# Editing a nanobody against a bacterial cupin

An exposed methionine, on a short helix near the target's C-terminus, is the most distinctive residue of this site. The target is a bacterial cupin and the binder is a 124-residue nanobody. Every structure and binding effect here is computed, and none is measured.

Target: MATHFTVPHAHFTTGMSVYPVGEGAPMHKHNCDEQVTLLEGTGECEIGGVITPLAYLDSTYIPAGIFHCFRNMGTTPMRILWVYDTVRVTRTFAADGIEVEHLSPADLMGNALSQ

Starting binder: QVQLVESGGGSVQAGGSLRLSCAASGSTSSIKTMAWFRQAPGKGREGVAVIDDKTYYADAVKGRFTISQDNAKNTLYLQMNSLKPEDTAMYYCAAVVIESSLPLYPFIYIEQYWGQGTQVTVSS

The predicted pose of the binder on its target:
Amino acid sequence: MATHFTVPHAHFTTGMSVYPVGEGAPMHKHNCDEQVTLLEGTGECEIGGVITPLAYLDSTYIPAGIFHCFRNMGTTPMRILWVYDTVRVTRTFAADGIEVEHLSPADLMGNALSQ
Amino acid sequence: QVQLVESGGGSVQAGGSLRLSCAASGSTSSIKTMAWFRQAPGKGREGVAVIDDKTYYADAVKGRFTISQDNAKNTLYLQMNSLKPEDTAMYYCAAVVIESSLPLYPFIYIEQYWGQGTQVTVSS
Repeated sequence: MATHFTVPHAHFTTGMSVYPVGEGAPMHKHNCDEQVTLLEGTGECEIGGVITPLAYLDSTYIPAGIFHCFRNMGTTPMRILWVYDTVRVTRTFAADGIEVEHLSPADLMGNALSQ
Repeated sequence: QVQLVESGGGSVQAGGSLRLSCAASGSTSSIKTMAWFRQAPGKGREGVAVIDDKTYYADAVKGRFTISQDNAKNTLYLQMNSLKPEDTAMYYCAAVVIESSLPLYPFIYIEQYWGQGTQVTVSS
């Protein structure tokens, strides 16, 4: 899916992710700035080494190149709304240092994989 | 909603084979990607194999494991050959649903679904 290619003149990428209890976004960084807002459940984020609990409508701003992750530490699904300030987003995972395209198989599964 | 149910786990001797299955039910038309993960005792959960348009494998299983799916039945498989004791783990089926809306500015929706797991034990 390449939604940023179906809207001419788009300048950002937006969406949401739903994480079951105990799941979340692994430690990574982007080529762009990101805002994340909690819409459902509870959790925590770690941004630049600082851990902060998240509640309904808490918003984070994550500059490009800063390692961060989100964890569902609650008892119900965690829903986050995210916005990237570019249309071509990458993720670089802390575990392997490999930069991947947003929504690629490696991005969706959060680990190094090969054909 | 998507429900995933794994089967096919068991105990085998090193060098043996097993075939895992994962049946997906519910709103399966929105599934973008399916995968197998595993978790050994005292370790974190790790990706094993992924299938969408192509297949992808962790280095530790490449050449020994084959991921596949039945187009008509929403069933995911993992054929595991030449099994080693280090393959001992709980194996999980996972699915990622990705949806977007059009003609408005596309809004990407991502949700992960997990099965209950099936145990694989490989003795030397």

Numbering runs sequentially along each chain, without an antibody scheme. Target residues are always called out as such, and the rest are the binder's.

At the start, the helix methionine, target M109, rests against A35, F37 and V50. CDR2 meets the target's tail, while CDR3 hydrogen-bonds along the strand from target T14 to V18. Each design edits the incumbent, meaning the best binder so far, and is compared with it.

## Y105→I

Y105 in CDR3 lies against target F12 and T14. Modeling suggests that the binder retains its affinity with isoleucine here, so the incumbent stays. I105 only grazes target V7, while Q112 picks up target P20. The ring's contacts appear dispensable.

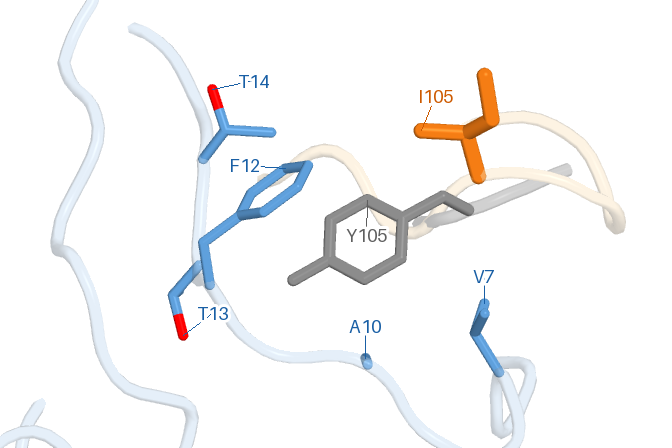
Y105→I near target V7, F12 and T14, with the old side chain gray, the new one orange and target residues blue. Only one of the repeated predictions is pictured each time, with dashes for its possible hydrogen bonds; a bond that most other predictions lack is treated as absent in the text.

## Y57→F

Y57 in CDR2 makes a backbone-to-backbone hydrogen bond with target S114. The edit is classed as neutral for predicted affinity and is not kept. F57 makes the same bond, which needs no side-chain hydroxyl.

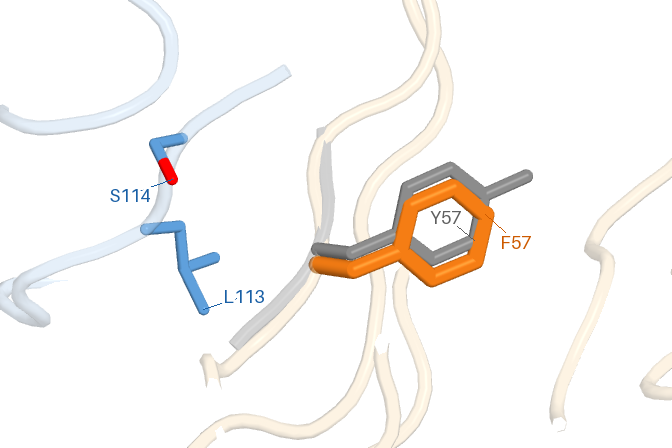
Y57→F beside target L113 and S114.

## P106→K, I110→V, E111→R

In CDR3, P106 touches target V7 and E111 touches target V18. I110 leans on target S17 and bonds through its backbone to target M16 and V18. The model suggests that these edits leave affinity far lower than before.

No reliable pose emerges. Losing proline's rigidity or adding positive charge could be responsible, but the edits cannot be separated.

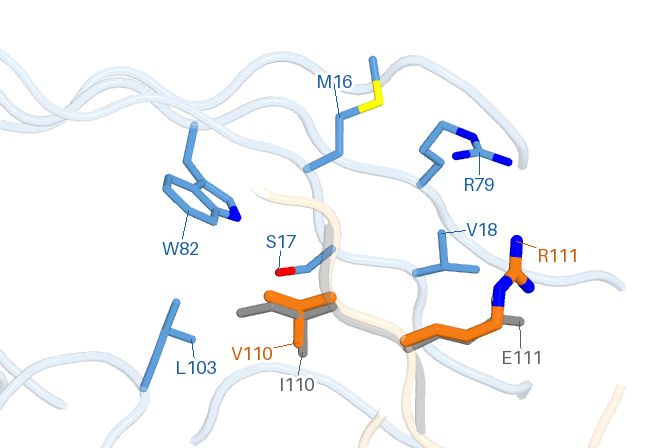
I110→V and E111→R near target M16, S17 and V18.

## K54→G, I98→Y, P106→A

K54 in CDR2 brushes target Q115, while I98 and P106 in CDR3 contact target L108 and V7, respectively. Introduced together, the edits are predicted to impair binding.

Y98 hydrogen-bonds to the backbone of target M1 and touches target T3, but G54 and A106 hold no steady contact. The pose shifts, parting A35 from target M109 and Y56 from target L113 and S114. The new bond apparently cannot offset these losses.

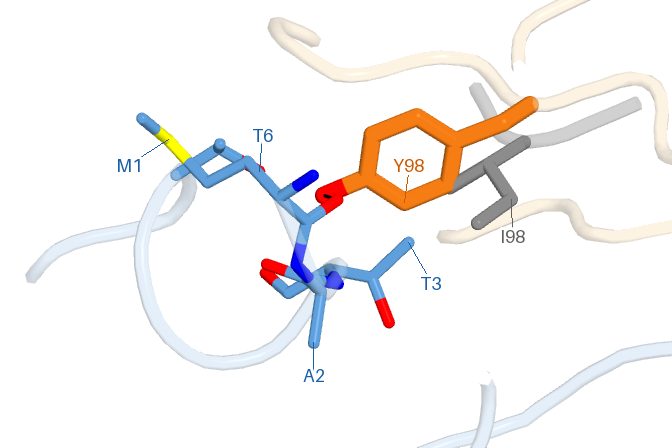
I98→Y near target M1 and T3, with the old binder laid onto the new pose.

## Y56→V

Y56 in CDR2 spans target P105, L113, S114 and Q115. For this variant, predicted affinity stays level, and the incumbent stands.

V56 touches target P105 and M109. A35 and F37 lose that methionine and Y57 loses its backbone bond, but T33 and V50 gain target L108. The exchanges seem to balance.

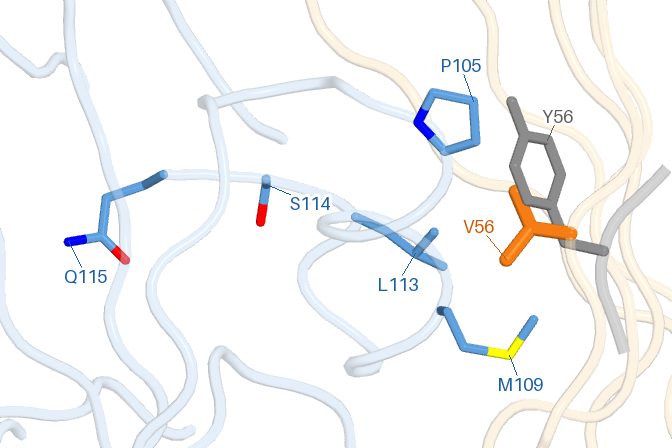
Y56→V among target P105, M109 and L113 to Q115.

## I98→P

I98 sits against target L108, the helix methionine's neighbor. The predicted binding outlook for proline is strongly negative, and the model finds no dependable placement. Proline removes a backbone NH and restricts the chain, which may distort the start of CDR3.

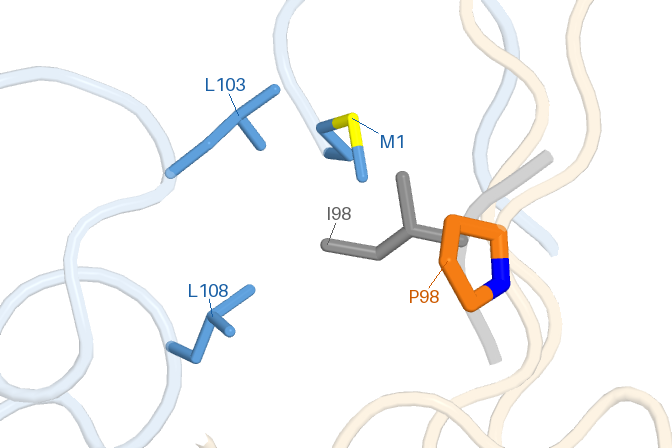
I98→P near target M1, L103 and L108.

## Y109→W

Y109 in CDR3 covers target M16. Modeling suggests that the binder loses affinity with tryptophan.

W109 still reaches target M16, but the pose moves, and A35 loses target M109 while Y56 loses target L113 and S114. The larger ring probably fits only by displacing the binder.

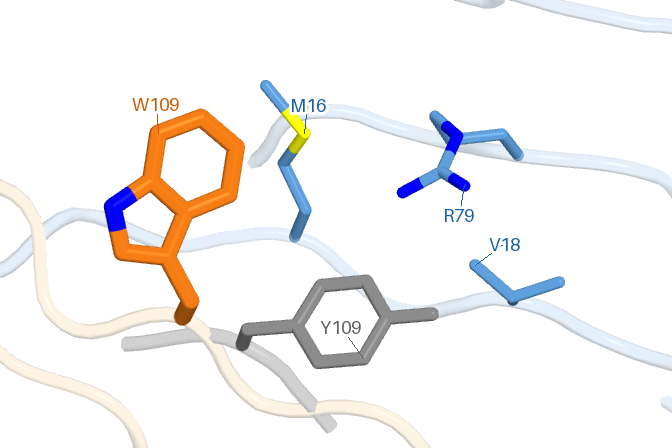
Y109→W beside target M16, V18 and R79.

## F107→L, Y109→T, I110→V

F107 in CDR3 lies across target T14, G15, M16 and L81. Y109 touches target M16, and I110 pairs with the same strand. The computed classification is affinity-neutral, and the edits are dropped.

L107 and T109 both contact target M16, and V110 keeps its backbone bonds. I108 loses its bond to target T14, while V96 gains target L108 and M109, perhaps compensating for the smaller side chains.

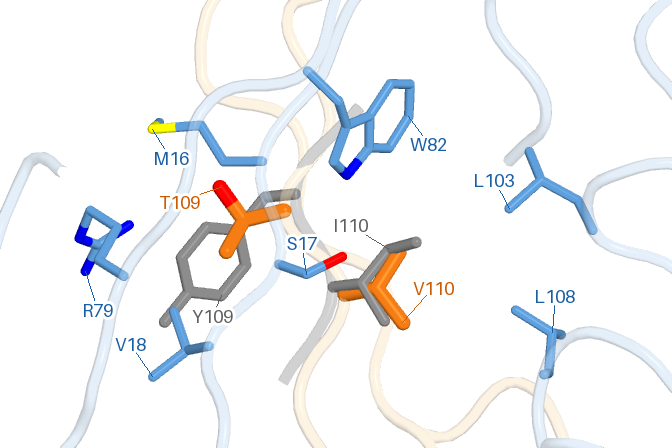
Y109→T and I110→V along target M16, S17 and V18.

## A35→P

A35 in CDR1 touches target M109. The model suggests that proline leaves affinity higher than before, and this design becomes the incumbent.

P35 keeps the methionine contact. Elsewhere, D52 gains target P105, D59 hydrogen-bonds to target S114, and K62 settles against target Q115. A small, rigid, nonpolar ring may seat the helix so that the tail fits better too.

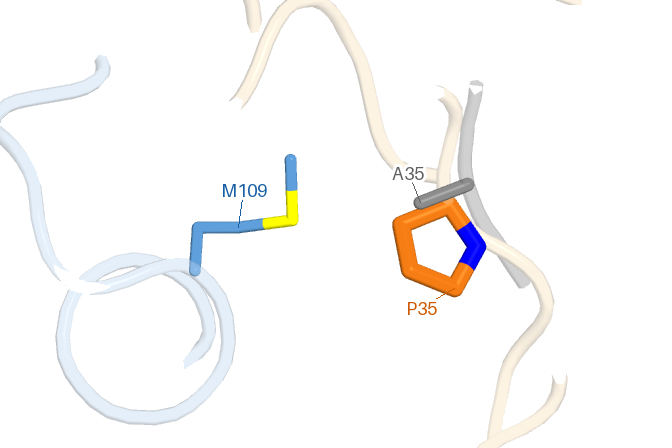
A35→P against target M109.

## T55→S, Y56→N, P106→L

T55 in CDR2 skims target S114 and Q115, Y56 spans target P105 and the tail, and P106 now touches target T3 and V7. In this binder, the combination is predicted to impair binding severely.

S55 has no stable contact, N56 only grazes target P105, and L106 retains target V7. The pose shifts and P35 loses target M109. Since valine was tolerated at 56, asparagine's polarity is one suspect, though it is not tested alone.

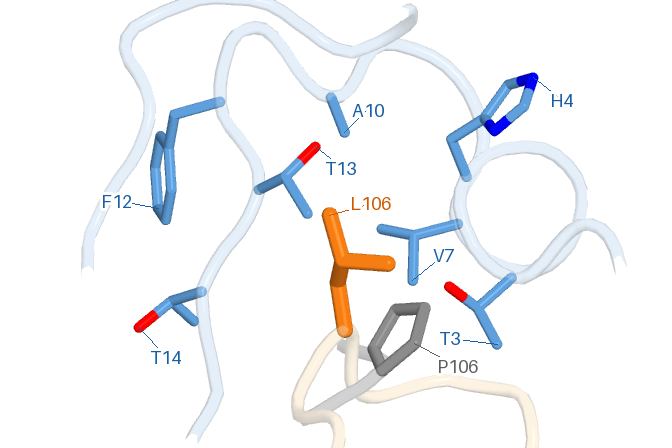
P106→L near target T3, V7 and F12.

## I108→G

I108 in CDR3 nestles against target T3, W82 and L103, and its backbone bonds to target T14 and M16. With glycine, predicted affinity falls steeply.

The complex has no trustworthy pose. Glycine probably both empties a hydrophobic pocket and loosens the backbone that pairs with the strand.

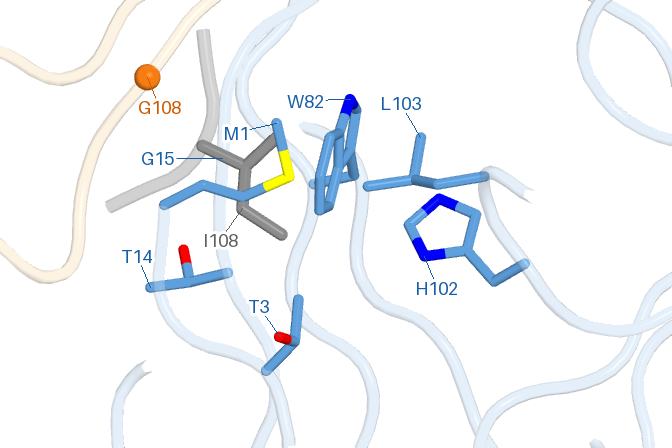
I108→G near target T3, T14, W82 and L103.

## F107→S, I108→H, I110→Y

F107 covers the target strand and L81, I108 reaches target W82 and L103, and I110 touches target S17 and W82. The computed outlook for the trio is strongly negative.

The model cannot place this binder with confidence. Polar groups in a greasy patch and crowding at 110 are both plausible causes.

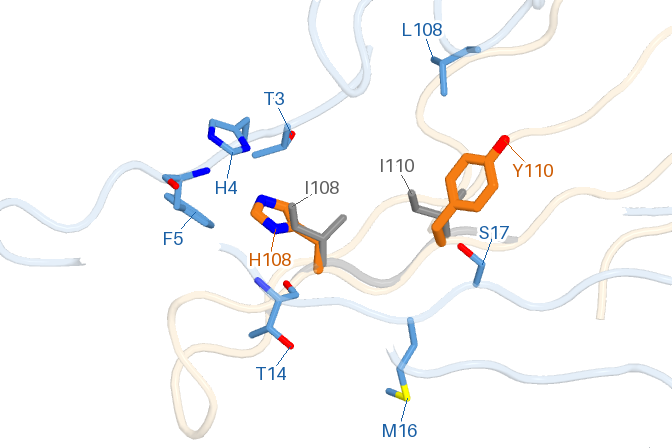
I108→H and I110→Y near target T3, T14, M16 and S17.

## P35→L, T55→V, F107→A

P35 contacts target M109, T55 skims the tail, and F107 covers target T14 to M16 and L81. Modeling suggests a large loss of affinity.

L35 touches target L108 instead of the methionine, V55 makes no lasting contact, and A107 merely brushes target T14. D52, K54 and Y56 also lose contacts. Disturbing both helix and strand patches at once may explain the size of the drop.

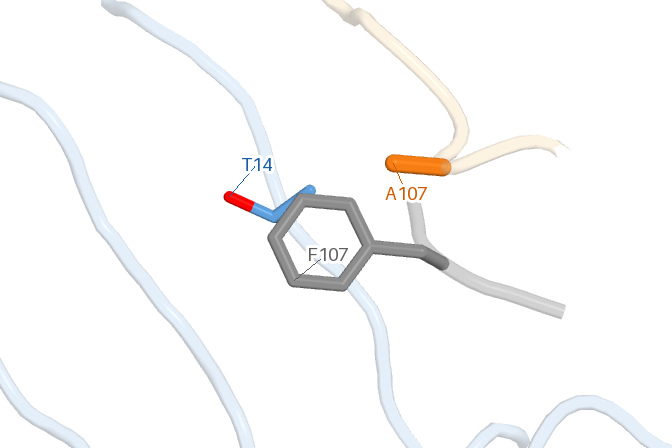
F107→A near target T14, with the old binder laid onto the new pose.

## Q112→Y

Q112 in CDR3 lightly touches target V18, P20 and L108. The edit is classed as enhancing predicted affinity and joins P35 in the incumbent.

Y112 hydrogen-bonds to the backbone of target L108, although V96 loses that leucine and I110 loses target W82. Tyrosine's longer, stiffer reach likely turns a glancing contact into a defined one.

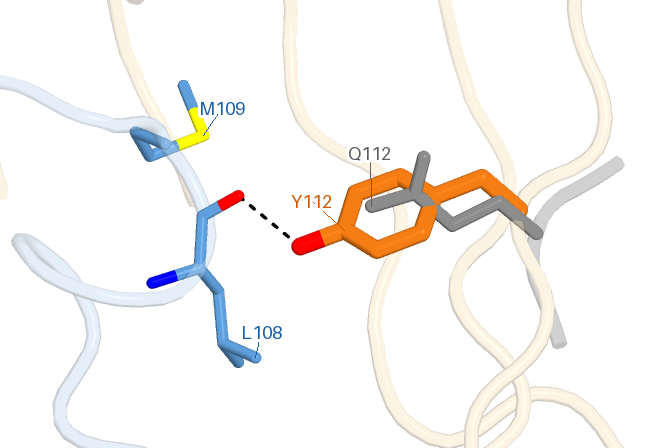
Q112→Y beside target L108 and M109.

## Y109→N

Y109 now rests on target M16 and V18. The model suggests that asparagine leaves affinity lower than before.

N109 only grazes target M16 and R79, and P106 loses target T3. A short amide probably covers this nonpolar surface poorly, whereas threonine, with its methyl group, kept the methionine contact.

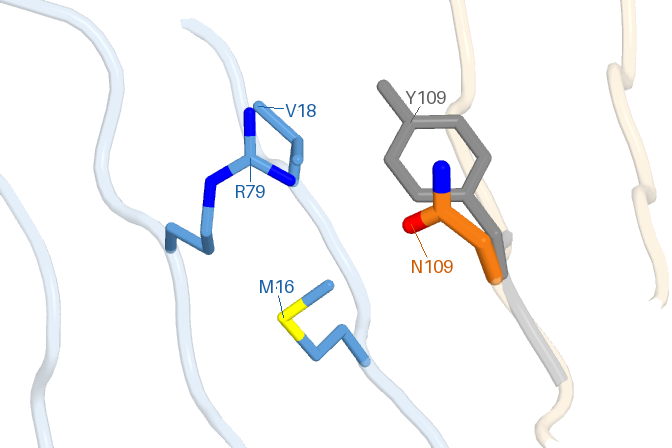
Y109→N near target M16, V18 and R79.

## Y105→R

Y105 touches target F12 in the incumbent. Introducing arginine has essentially no predicted effect on binding, and it is not adopted. R105 finds no steady partner, which, like the isoleucine result, suggests a peripheral position.

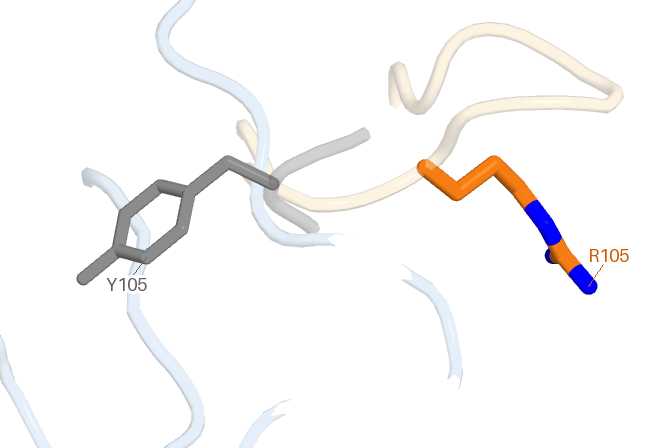
Y105→R, with the old binder laid onto the new pose and no target residue close enough to draw.

## Y56→F, Y57→A, I110→L

Y56 spans target P105 and the tail, Y57 bonds to target S114, and I110 bonds to target M16 and V18. For this variant, predicted affinity falls.

L110 keeps both backbone bonds, but F56 retains only target P105 and A57 loses steady contact. The pose shifts, separating P35 from target M109. The lost contacts point toward the CDR2 edits, without isolating either.

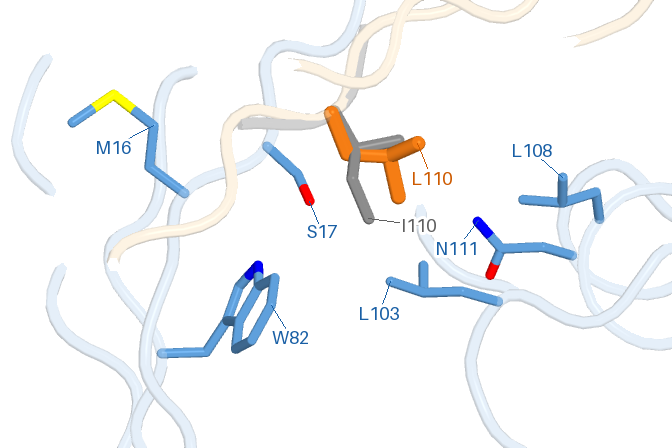
I110→L near target M16, S17, W82 and L103.

## I98→Y

I98 contacts target L108, and this time tyrosine comes without companion edits. The predicted outlook is strongly negative.

Y98 only skims target L103 and L108, so the ring seems a poor fit where isoleucine sat. Tyrosine was also part of the earlier triple edit with a predicted loss, though that loss was smaller and on a different incumbent.

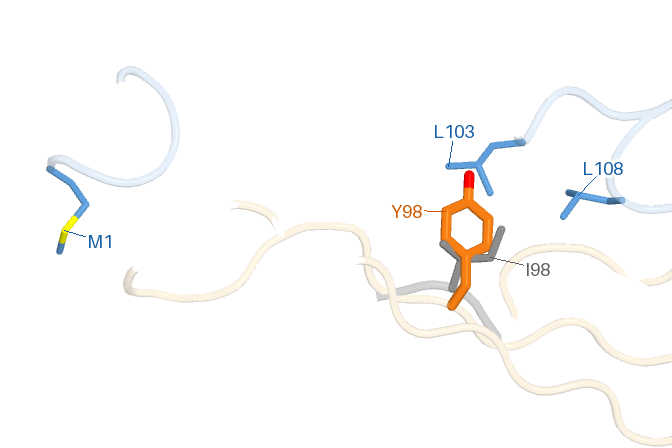
I98→Y near target M1, L103 and L108.

## A58→H, V96→I, I110→L

A58 in CDR2 brushes target N111, A112 and L113. V96 in CDR3 grazes target L108, and I110 pairs with the strand. Modeling suggests that the binder gains affinity, and all three edits are kept.

H58 remains a light contact and L110 preserves the backbone bonds, while I96 now presses against target L108. Its extra carbon is the most visible explanation, but no edit can be credited individually.

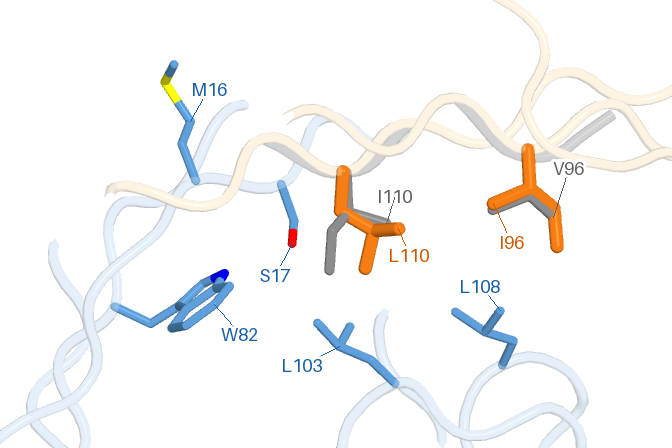
V96→I and I110→L near target M16, W82 and L108.

## The resulting binder

The best design overall carries A35→P, A58→H, V96→I, I110→L and Q112→Y. It is predicted to bind far better than the start, with a confidently modeled interface.

Final binder: QVQLVESGGGSVQAGGSLRLSCAASGSTSSIKTMPWFRQAPGKGREGVAVIDDKTYYHDAVKGRFTISQDNAKNTLYLQMNSLKPEDTAMYYCAAIVIESSLPLYPFIYLEYYWGQGTQVTVSS

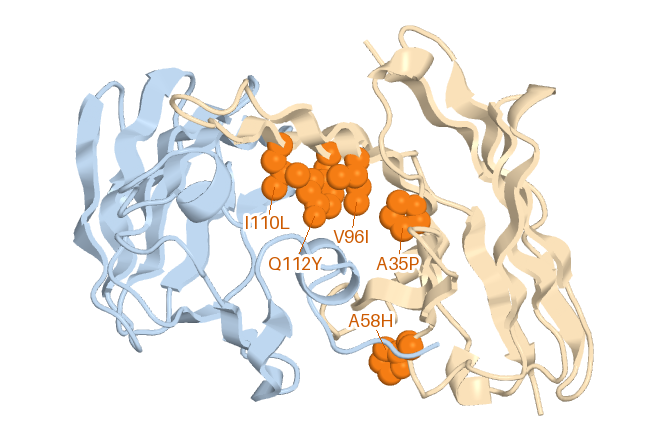
The final complex, with the target pale blue, the binder pale orange and side chains that differ from the start as orange spheres.

## What this target wants

Along the strand from target T14 to V18, the predictions favor backbone pairing through positions 108 and 110, backed by nonpolar side chains. I108 fills the space by target W82 and L103, and 110 accommodates isoleucine, leucine or valine in suitable combinations. Position 107 suits a sizable hydrophobe, and 109 prefers tyrosine to tryptophan or asparagine.

At the helix, they favor proline at 35 against target M109, alongside F37 and V50. Target L108 suits aliphatic side chains at 96 and 98, with Y112 bonding to its backbone. Y56, Y57, D59 and K62 hold the tail, and R45 keeps a salt bridge to target E23. Position 105 appears permissive.

The predictions disfavor glycine at 108 and proline or tyrosine at 98. Combinations that put small or polar residues at 107, replace P106, or alter Y56 together with a neighbor also fare poorly, though individual blame there remains uncertain.